# Fitting a minibinder to a SUKH-4 family immunity protein

How do you grip a surface that mixes grease with charge? Our site, on a SUKH-4 family immunity protein from Streptomycetaceae, is made largely of loops, with nonpolar side chains lying among many carboxylates and the occasional arginine. A binder has to cover the nonpolar parts without stranding charged groups away from water or a partner.

Here is the target: MFRFEQRAVARQGVPEQVAQVLMWVGLPREFAPFFWAQAQEGRPIPTLAELAAERGLPPGPDFGGYLVLGNDYGRQLCVQYGTAAVVAVDVENPAEPPRFVNSGVPEFAACLAALARMWHLRHGLNPEQAGRWTTDFQAQLLAVDPAAVHTPESWWAVLVEQLWDGLL

And here is our starting minibinder, 75 residues long: SREEELERLLEHRREKFPSDEIWELFLEFLEDVKSKGKEVTEEEFLKRFKEFAKKYGVKGFSLFEIKRLYKLLRR

The two are predicted to dock like this:
């Protein structure tokens, strides 16, 4: 787990609970193909607006309200200040609505940790074993954050569907 | 550039393929999709990707990576 330094999370508007989880629990620095943490050398974690500016992209109207945690190689996974929810936002398509990930950072960290613990067991499973593995993983997601799997379009629901399809 | 991003994405995934022969078939698949341009929708690409992956035992691509790959091929 990659733990954020205090100066990385020391930013006006960051909820204390979010900062504590990031500093003491952390997020995976690299967990292919699911998530890559936003690594910053001695700098605060950026807003999505700051990230867009660094890439020469026009910011969407709400990008200042998202704190970037990392990416899934297509979208930026962010904490939305107003709701504290974790959402995935396409920085290149600001009109596209955010995809729900988790109710909060503690839930996101716990779900990622659960996946990380189980992921090495997935290799080499036959279909029946893979189904039991997937059922067990879904149960952990549901126990941690029922909202994470509430709709089929949520970030975790899409990943679970791929696990059932045998693509992951 | 778009082409550079595509090359980086593909380099990081080469080791997920069971053999060099299956890797070359995958590159041919991507070139076929690219050559057809607008005729291949995202939905059709996702379907064909799943069929390829199932046939040749390719695993470990998230849906989000596959969608990004489609965007890079079209642009």
């Amino acid at each position: 787990m990659f733990r954020f330094e205090q100066r990385a999370v020391a930013r006006q508007g960051v909820p204390e609970q979010v900062a504590q989880v990031l500093m003491w629990v952390g997020l995976p620095r690299e967990f292919a193909p699911f998530f890559w943490a936003q690594a910053q050398e001695g700098r605060p974690i950026p807003t999505l607006a700051e990230l867009a500016a660094e890439r020469g992209l026009p910011p969407g109207p709400d990008f200042g309200g998202y704190l970037v945690l990392g990416n899934d190689y297509g979208r930026q996974l962010c904490v939305q200040y107003g709701t504290a929810a974790v959402v995935a936002v396409d920085v290149e398509n600001p009109a596209e609505p955010p995809r729900f990930v988790n109710s909060g950072v503690p839930e996101f960290a716990a779900c990622l940790a659960a996946l990380a613990r189980m992921w090495h067991l997935r290799h080499g499973l036959n279909p029946e074993q893979a189904g039991r593995w997937t059922t067990d993983f879904q149960a952990q997601l549901l126990a941690v954050d029922p909202a994470a799997v509430h709709t089929p379009e949520s970030w975790w629901a899409v990943l679970v569907e791929q696990l059932w399809d045998g693509l992951l | 550039s778009r082409e550079e991003e595509l090359e980086r994405l593909l380099e990081h995934r080469r080791e997920k393929f069971p053999s060099d022969e299956i890797w070359e078939l995958f590159l041919e698949f991507l070139e076929d999709v690219k050559s057809k341009g607008k005729e291949v929708t995202e939905e059709e690409f996702l379907k064909r990707f799943k069929e390829f992956a199932k046939k040749y035992g390719v695993k470990g691509f998230s849906l989000f990576e596959i969608k990004r790959l489609y965007k890079l091929l079209r642009r």

The structures and binding outcomes are all predictions, with no experiment behind them.

At the outset, the binder's fourth helix makes most of the contacts, helped by the loop before it. Each trial modifies the current lead, meaning the best design so far, and is judged against it.

## Trial 1: F61Y+F64L

If we give this binder F61Y+F64L, it is predicted to bind the target less strongly. Binder F61, in the loop, hydrogen-bonds through its backbone to target Q162, while F64, in helix 4, rests against target D72, R99, W155, V158 and L159. We have added a hydroxyl to one ring and replaced the other with a smaller side chain. The variant cannot be placed reliably on the target, and this trial cannot apportion the blame. We keep the starting design.

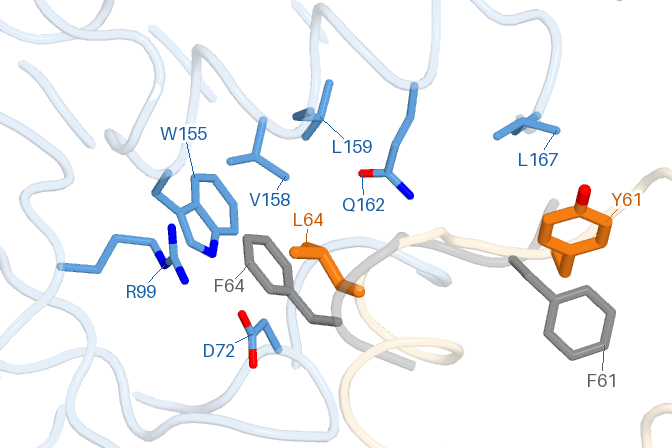
F64L and F61Y near target D72, W155, V158 and Q162, with old side chains gray, new ones orange and target residues blue. Dashes in these pictures mark polar contacts in a single prediction; the text follows the consensus of the predictions, so the two can differ.

## Trial 2: F64A+E65F+I66H

As for F64A+E65F+I66H, the binder ends up with worse predicted binding. These are neighbors in helix 4. Alanine removes the F64 ring, phenylalanine replaces a glutamate lying against target P33 and Y73, and histidine replaces an isoleucine that grazes target Q162. No trustworthy arrangement emerges, so any of them could be responsible. None is kept.

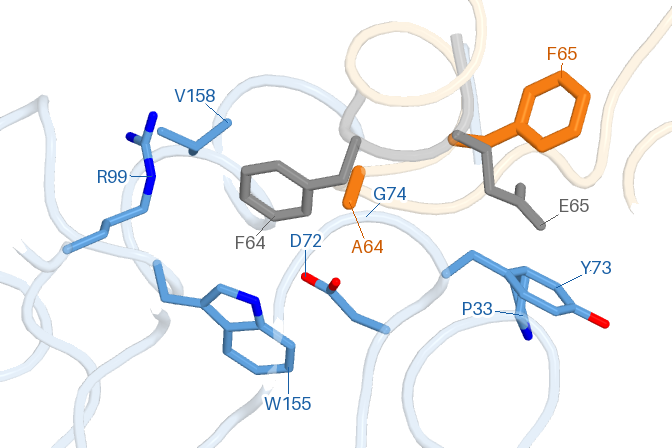
F64A and E65F with target P33, D72, Y73 and W155.

## Trial 3: I66H

Here is the call for I66H alone: predicted binding is down. The binder's isoleucine only brushes target Q162, and the histidine variant has no dependable placement, so the contacts do not explain the loss. Perhaps a nonpolar residue here supports the binder's own fold. I66 stays.

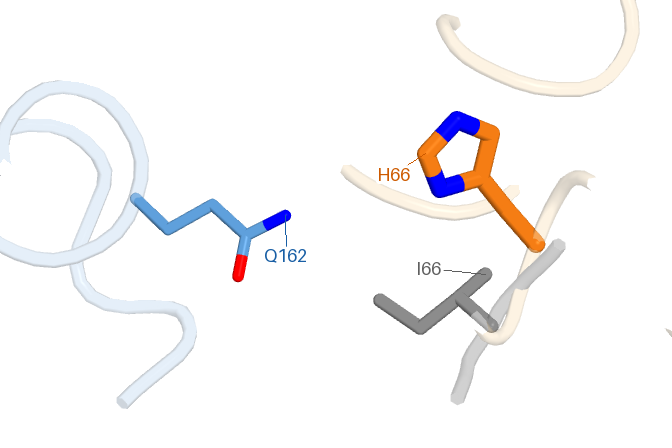
I66H beside target Q162.

## Trial 4: A53I

Applied to this binder, A53I is predicted to be detrimental to binding. Binder A53, in helix 3, sits just within reach of target L167. Extra hydrocarbon might seem a good match for a leucine, but the modelled complex becomes uncertain. One possibility is that isoleucine, which branches right next to the backbone, fits this helical position poorly. We retain alanine.

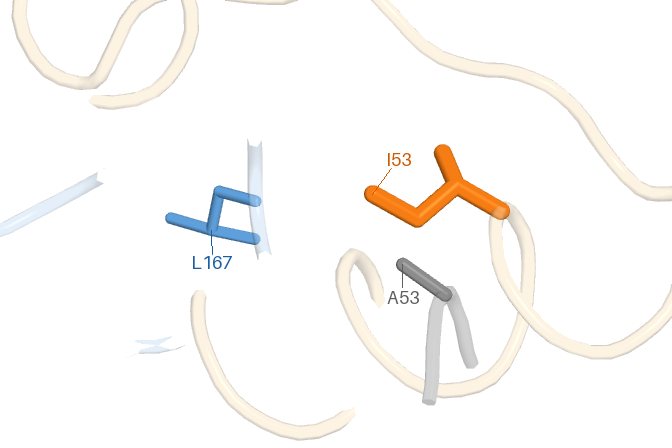
A53I beside target L167.

## Trial 5: F64L

Relative to the current lead, F64L weakens the predicted association. This isolates one substitution from our first trial, and again we get no reliable picture of the complex. In this setting, leucine is apparently a poor stand-in for the flat ring lying against target W155, V158 and L159. The starting design remains the current lead.

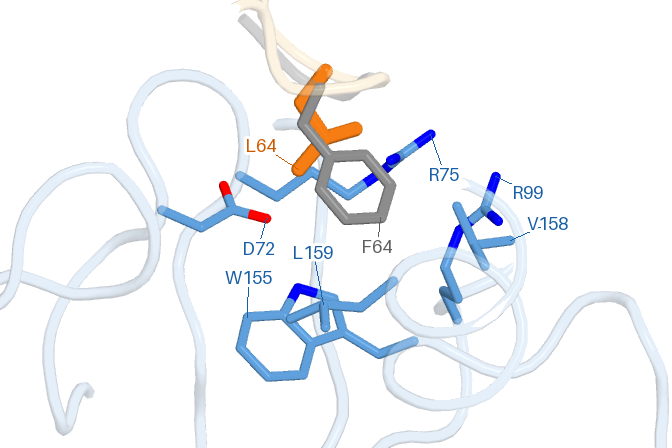
F64L with target D72, R99, W155, V158 and L159.

## Trial 6: L63P

If we make L63P, the binder is expected to bind far more strongly. Binder L63 lies against target V158 and Q162, with a backbone hydrogen bond to the latter. Proline keeps that packing and gives up the hydrogen bond. Elsewhere, binder K59 reaches target L167, binder K71 pairs with target E96, and binder F64 leaves target R99.

Why would a helix breaker help? Position 63 is at the beginning of helix 4, where proline is often comfortable, and its ring may hold the backbone in a shape that suits the site. We carry L63P forward.

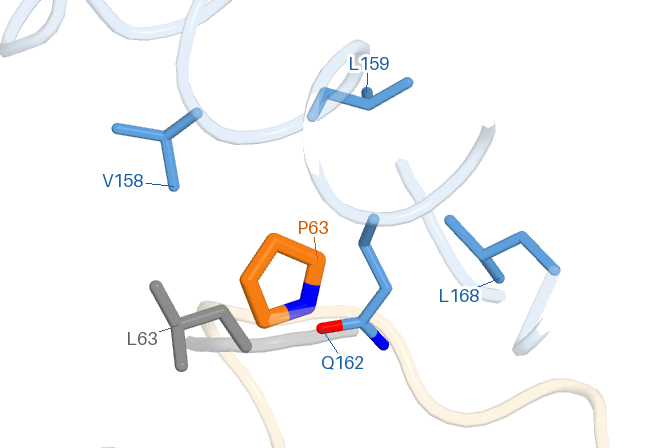
L63P with target V158, L159, Q162 and L168.

## Trial 7: L9F+F64G

As for L9F+F64G, the binder ends up binding better in the prediction. In helix 1, F9 takes over the leucine's contact with target Y73, now aromatic against aromatic. G64 abandons target W155, V158 and L159 and only skims D72, Y73 and G74. New salt bridges join binder E42 to target R75 and binder K50 to target E161, while binder K71 loses its bridge to target E96.

Recall that leucine at 64 fares badly. Removing the side chain altogether may let the helix settle differently, but P63 and F9 are now present too, so we cannot credit glycine alone. Both substitutions enter the current lead.

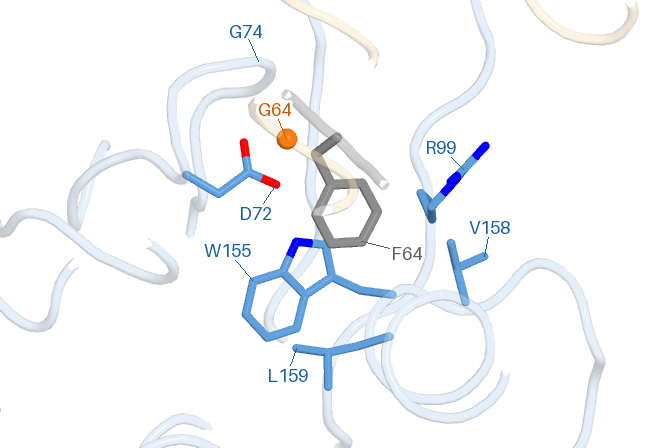
F64G with target D72, G74, W155, V158 and L159.

## Trial 8: R8K+F61I+R68F

Here is the call for R8K+F61I+R68F: computed binding is up. Binder position 8 has no lasting contact before or after. I61 preserves the hydrogen bond to target Q162, which comes from the backbone and needs no ring. In helix 4, F68 stays against target Y73 but forfeits the arginine's salt bridge to target E92, which now pairs with the binder's R75. A more aromatic setting for the tyrosine may be the benefit, though nothing isolates it. All three go forward.

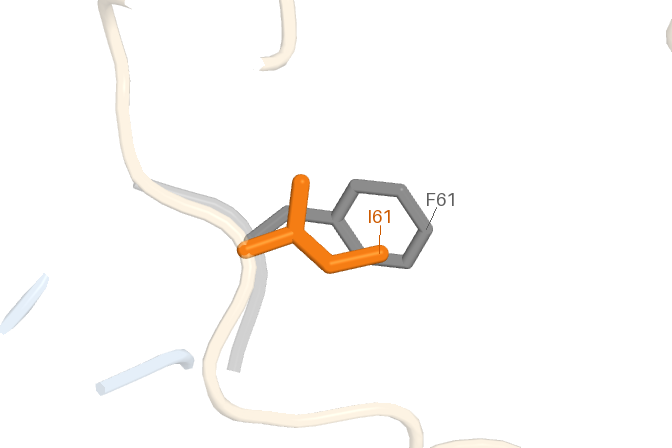
F61I, with no target residue near enough to be drawn.

## Trial 9: K59Q+S62R+F68D

Applied to this binder, K59Q+S62R+F68D is predicted to be severely detrimental. In the binder's loop, K59 leans on target L167, and S62 nestles against target P33, hydrogen-bonding to its backbone. Binder F68 covers target Y73. With no credible placement for the variant, we can only infer the cause: arginine may crowd the serine's spot, and aspartate puts a charge where a ring was, close to an acidic patch. We discard the set.

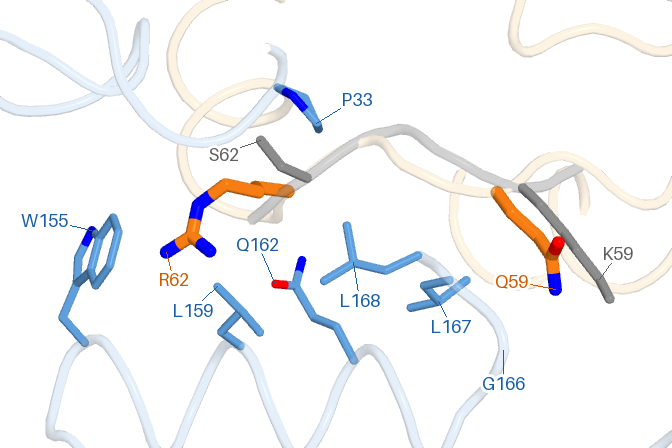
S62R and K59Q with target P33, Q162 and L167.

## Trial 10: E31A

Relative to the current lead, E31A leaves the predicted association essentially unaltered. Neither glutamate nor alanine at this helix 2 position engages the target steadily, which probably explains why the charge matters so little. The current lead stands.

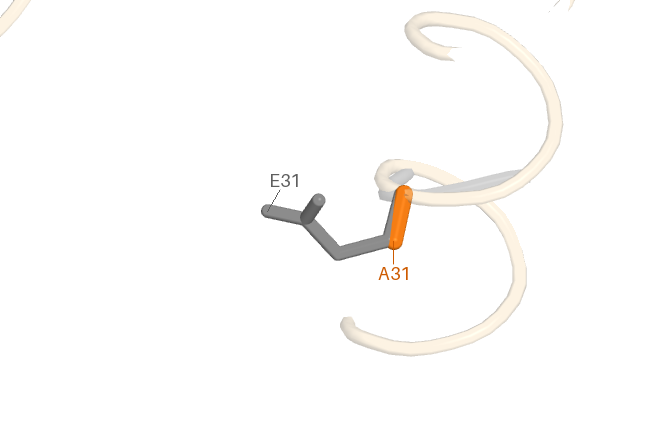
E31A, with no target residue within drawing range.

## Trial 11: R75Q

If we introduce R75Q, the binder is expected to bind about as strongly. Its terminal arginine touches target E92 and forms a salt bridge with it, whereas glutamine makes no persistent contact. An ion pair at a chain end may be worth little, since water competes for both charges. We do not adopt the substitution.

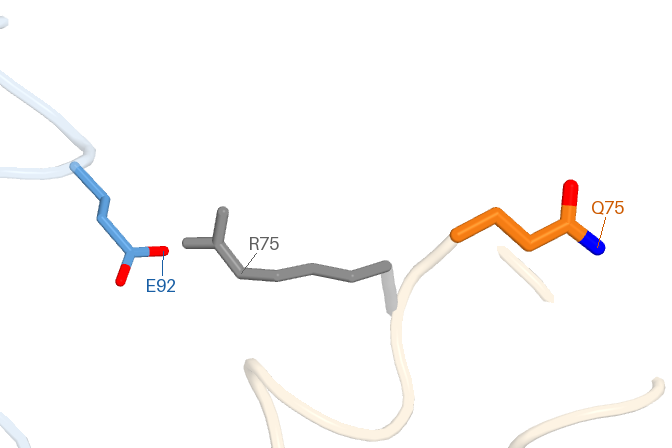
Binder R75Q beside target E92.

## Trial 12: K67E

As for K67E, predicted binding ends up about where it was. Binder K67, in helix 4, bridges to target D90 and E96 but sits near the positive target R75. Glutamate reverses the bargain, pairing with that arginine while facing the acids. The bridges from binder E42 to target R75 and from binder K71 to target E92 also disappear. On such a mixed patch, gains and losses plausibly cancel. K67 stays.

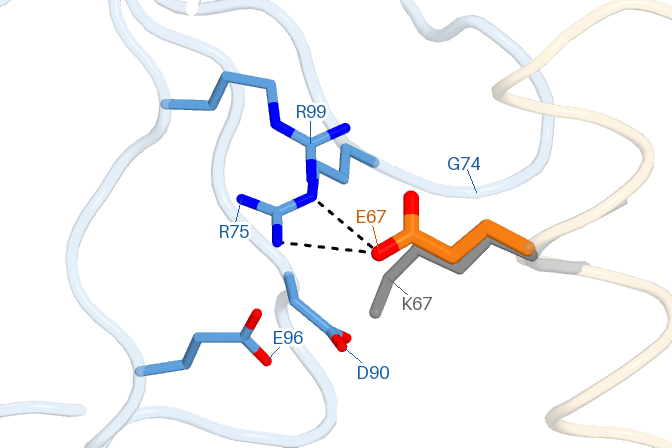
K67E with target G74, R75, D90, E96 and R99.

## Trial 13: E42K+E43K

Here is the call for E42K+E43K: predicted binding is sharply down. Binder E42, in helix 3, pairs with target R75, although it also lies near target E96. K42 merely grazes target N93, and position 43 has no stable contact in either form. Farther along, binder A53 and K59 lose target L167, and binder K54 loses its bridge to target D165, while binder R13 gains a hydrogen bond to target Y73. These distant changes suggest that the double charge reversal shifts how the binder sits. We keep both glutamates.

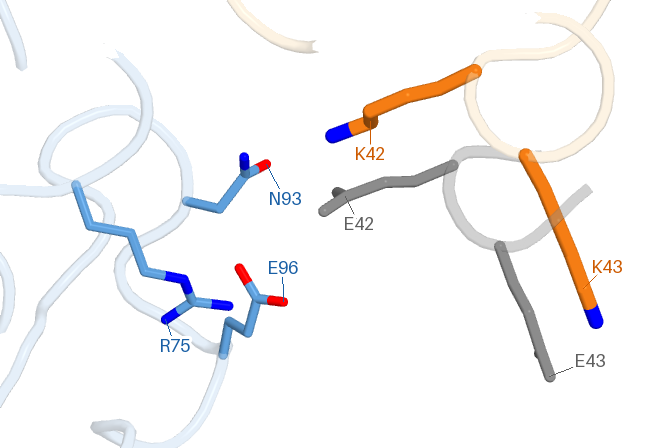
E42K and E43K with target R75, N93 and E96.

## Trial 14: A53R

Applied to this binder, A53R is predicted to be roughly neutral. Arginine maintains the contact with target L167 and adds a hydrogen bond to target Q162, and binder K50 settles against target D165. In exchange, binder I61 loses its bond to Q162 and binder K59 leaves L167, so this looks like an even trade. A flexible side chain may fit where isoleucine struggles, although the surrounding design has changed since that trial. We stay with alanine.

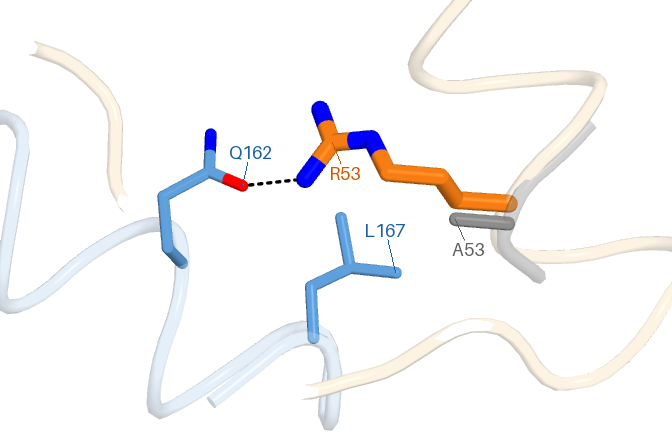
A53R with target Q162 and L167.

## Trial 15: E42K+A53R+K67E

Relative to the current lead, E42K+A53R+K67E hardly alters the modelled association. Binder K42 now pairs with target E96, despite sitting near target R75, while binder E67 pairs with target R75 and R99. Binder R53 again reaches target Q162 as I61 lets go. Binder E65 gains a backbone hydrogen bond with target D72, but binder K71 and R75 lose their bridges to target E92.

So E42K can be tolerated in this company, perhaps because positions 42 and 67 swap partners. The current lead is unchanged.

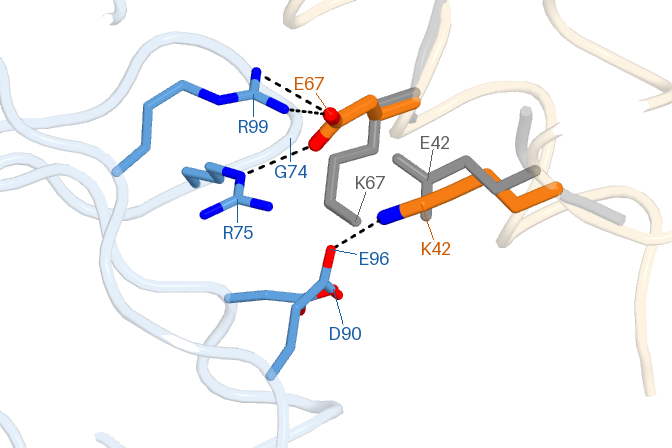
K67E and E42K with target R75, D90, E96 and R99.

## What this target wants from a binder

Our best design comes from trial 8 and carries R8K+L9F+F61I+L63P+F64G+R68F. It is predicted to bind far better than the start, with a confidently modelled interface.

Its sequence is: SREEELEKFLEHRREKFPSDEIWELFLEFLEDVKSKGKEVTEEEFLKRFKEFAKKYGVKGISPGEIKFLYKLLRR

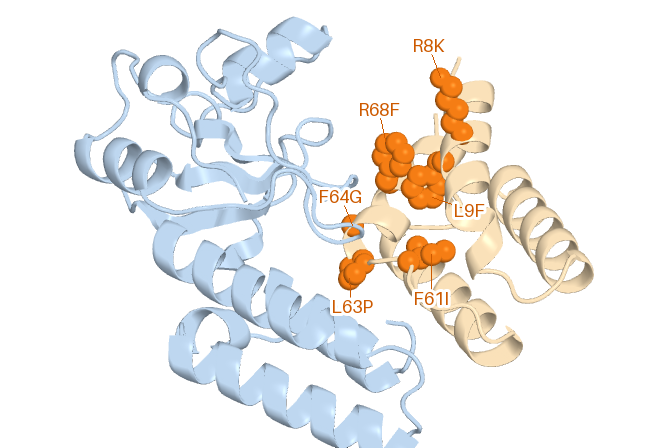
The whole final complex, with the target pale blue, the binder pale orange and side chains that differ from the start as orange spheres.

The predictions favor, most clearly, proline at binder position 63, against target V158 and Q162. They also favor designs with phenylalanines at 9 and 68 against target Y73, and with glycine at 64, whose backbone ends up hydrogen-bonded to target G74. Those three are supported only as parts of combinations.

Around target L167, the favored binder gathers A53 and the hydrocarbon stems of K50, K54 and K59, with K50 and K54 also pairing with target D165. Its loop, from G60 through S62, supplies hydrogen bonds to target L167, Q162 and P33. At the charged patch, binder E42 meets target R75, while binder K67 and K71 meet the neighboring acids. Position 67 accepts either charge, and the terminal arginine appears dispensable.

The predictions argue against isoleucine at 53, leucine at 64 and histidine at 66, at least in the starting design. They argue most strongly against making both 42 and 43 positive, and against combining an acid at 68 with glutamine at 59 and a bulky arginine at 62.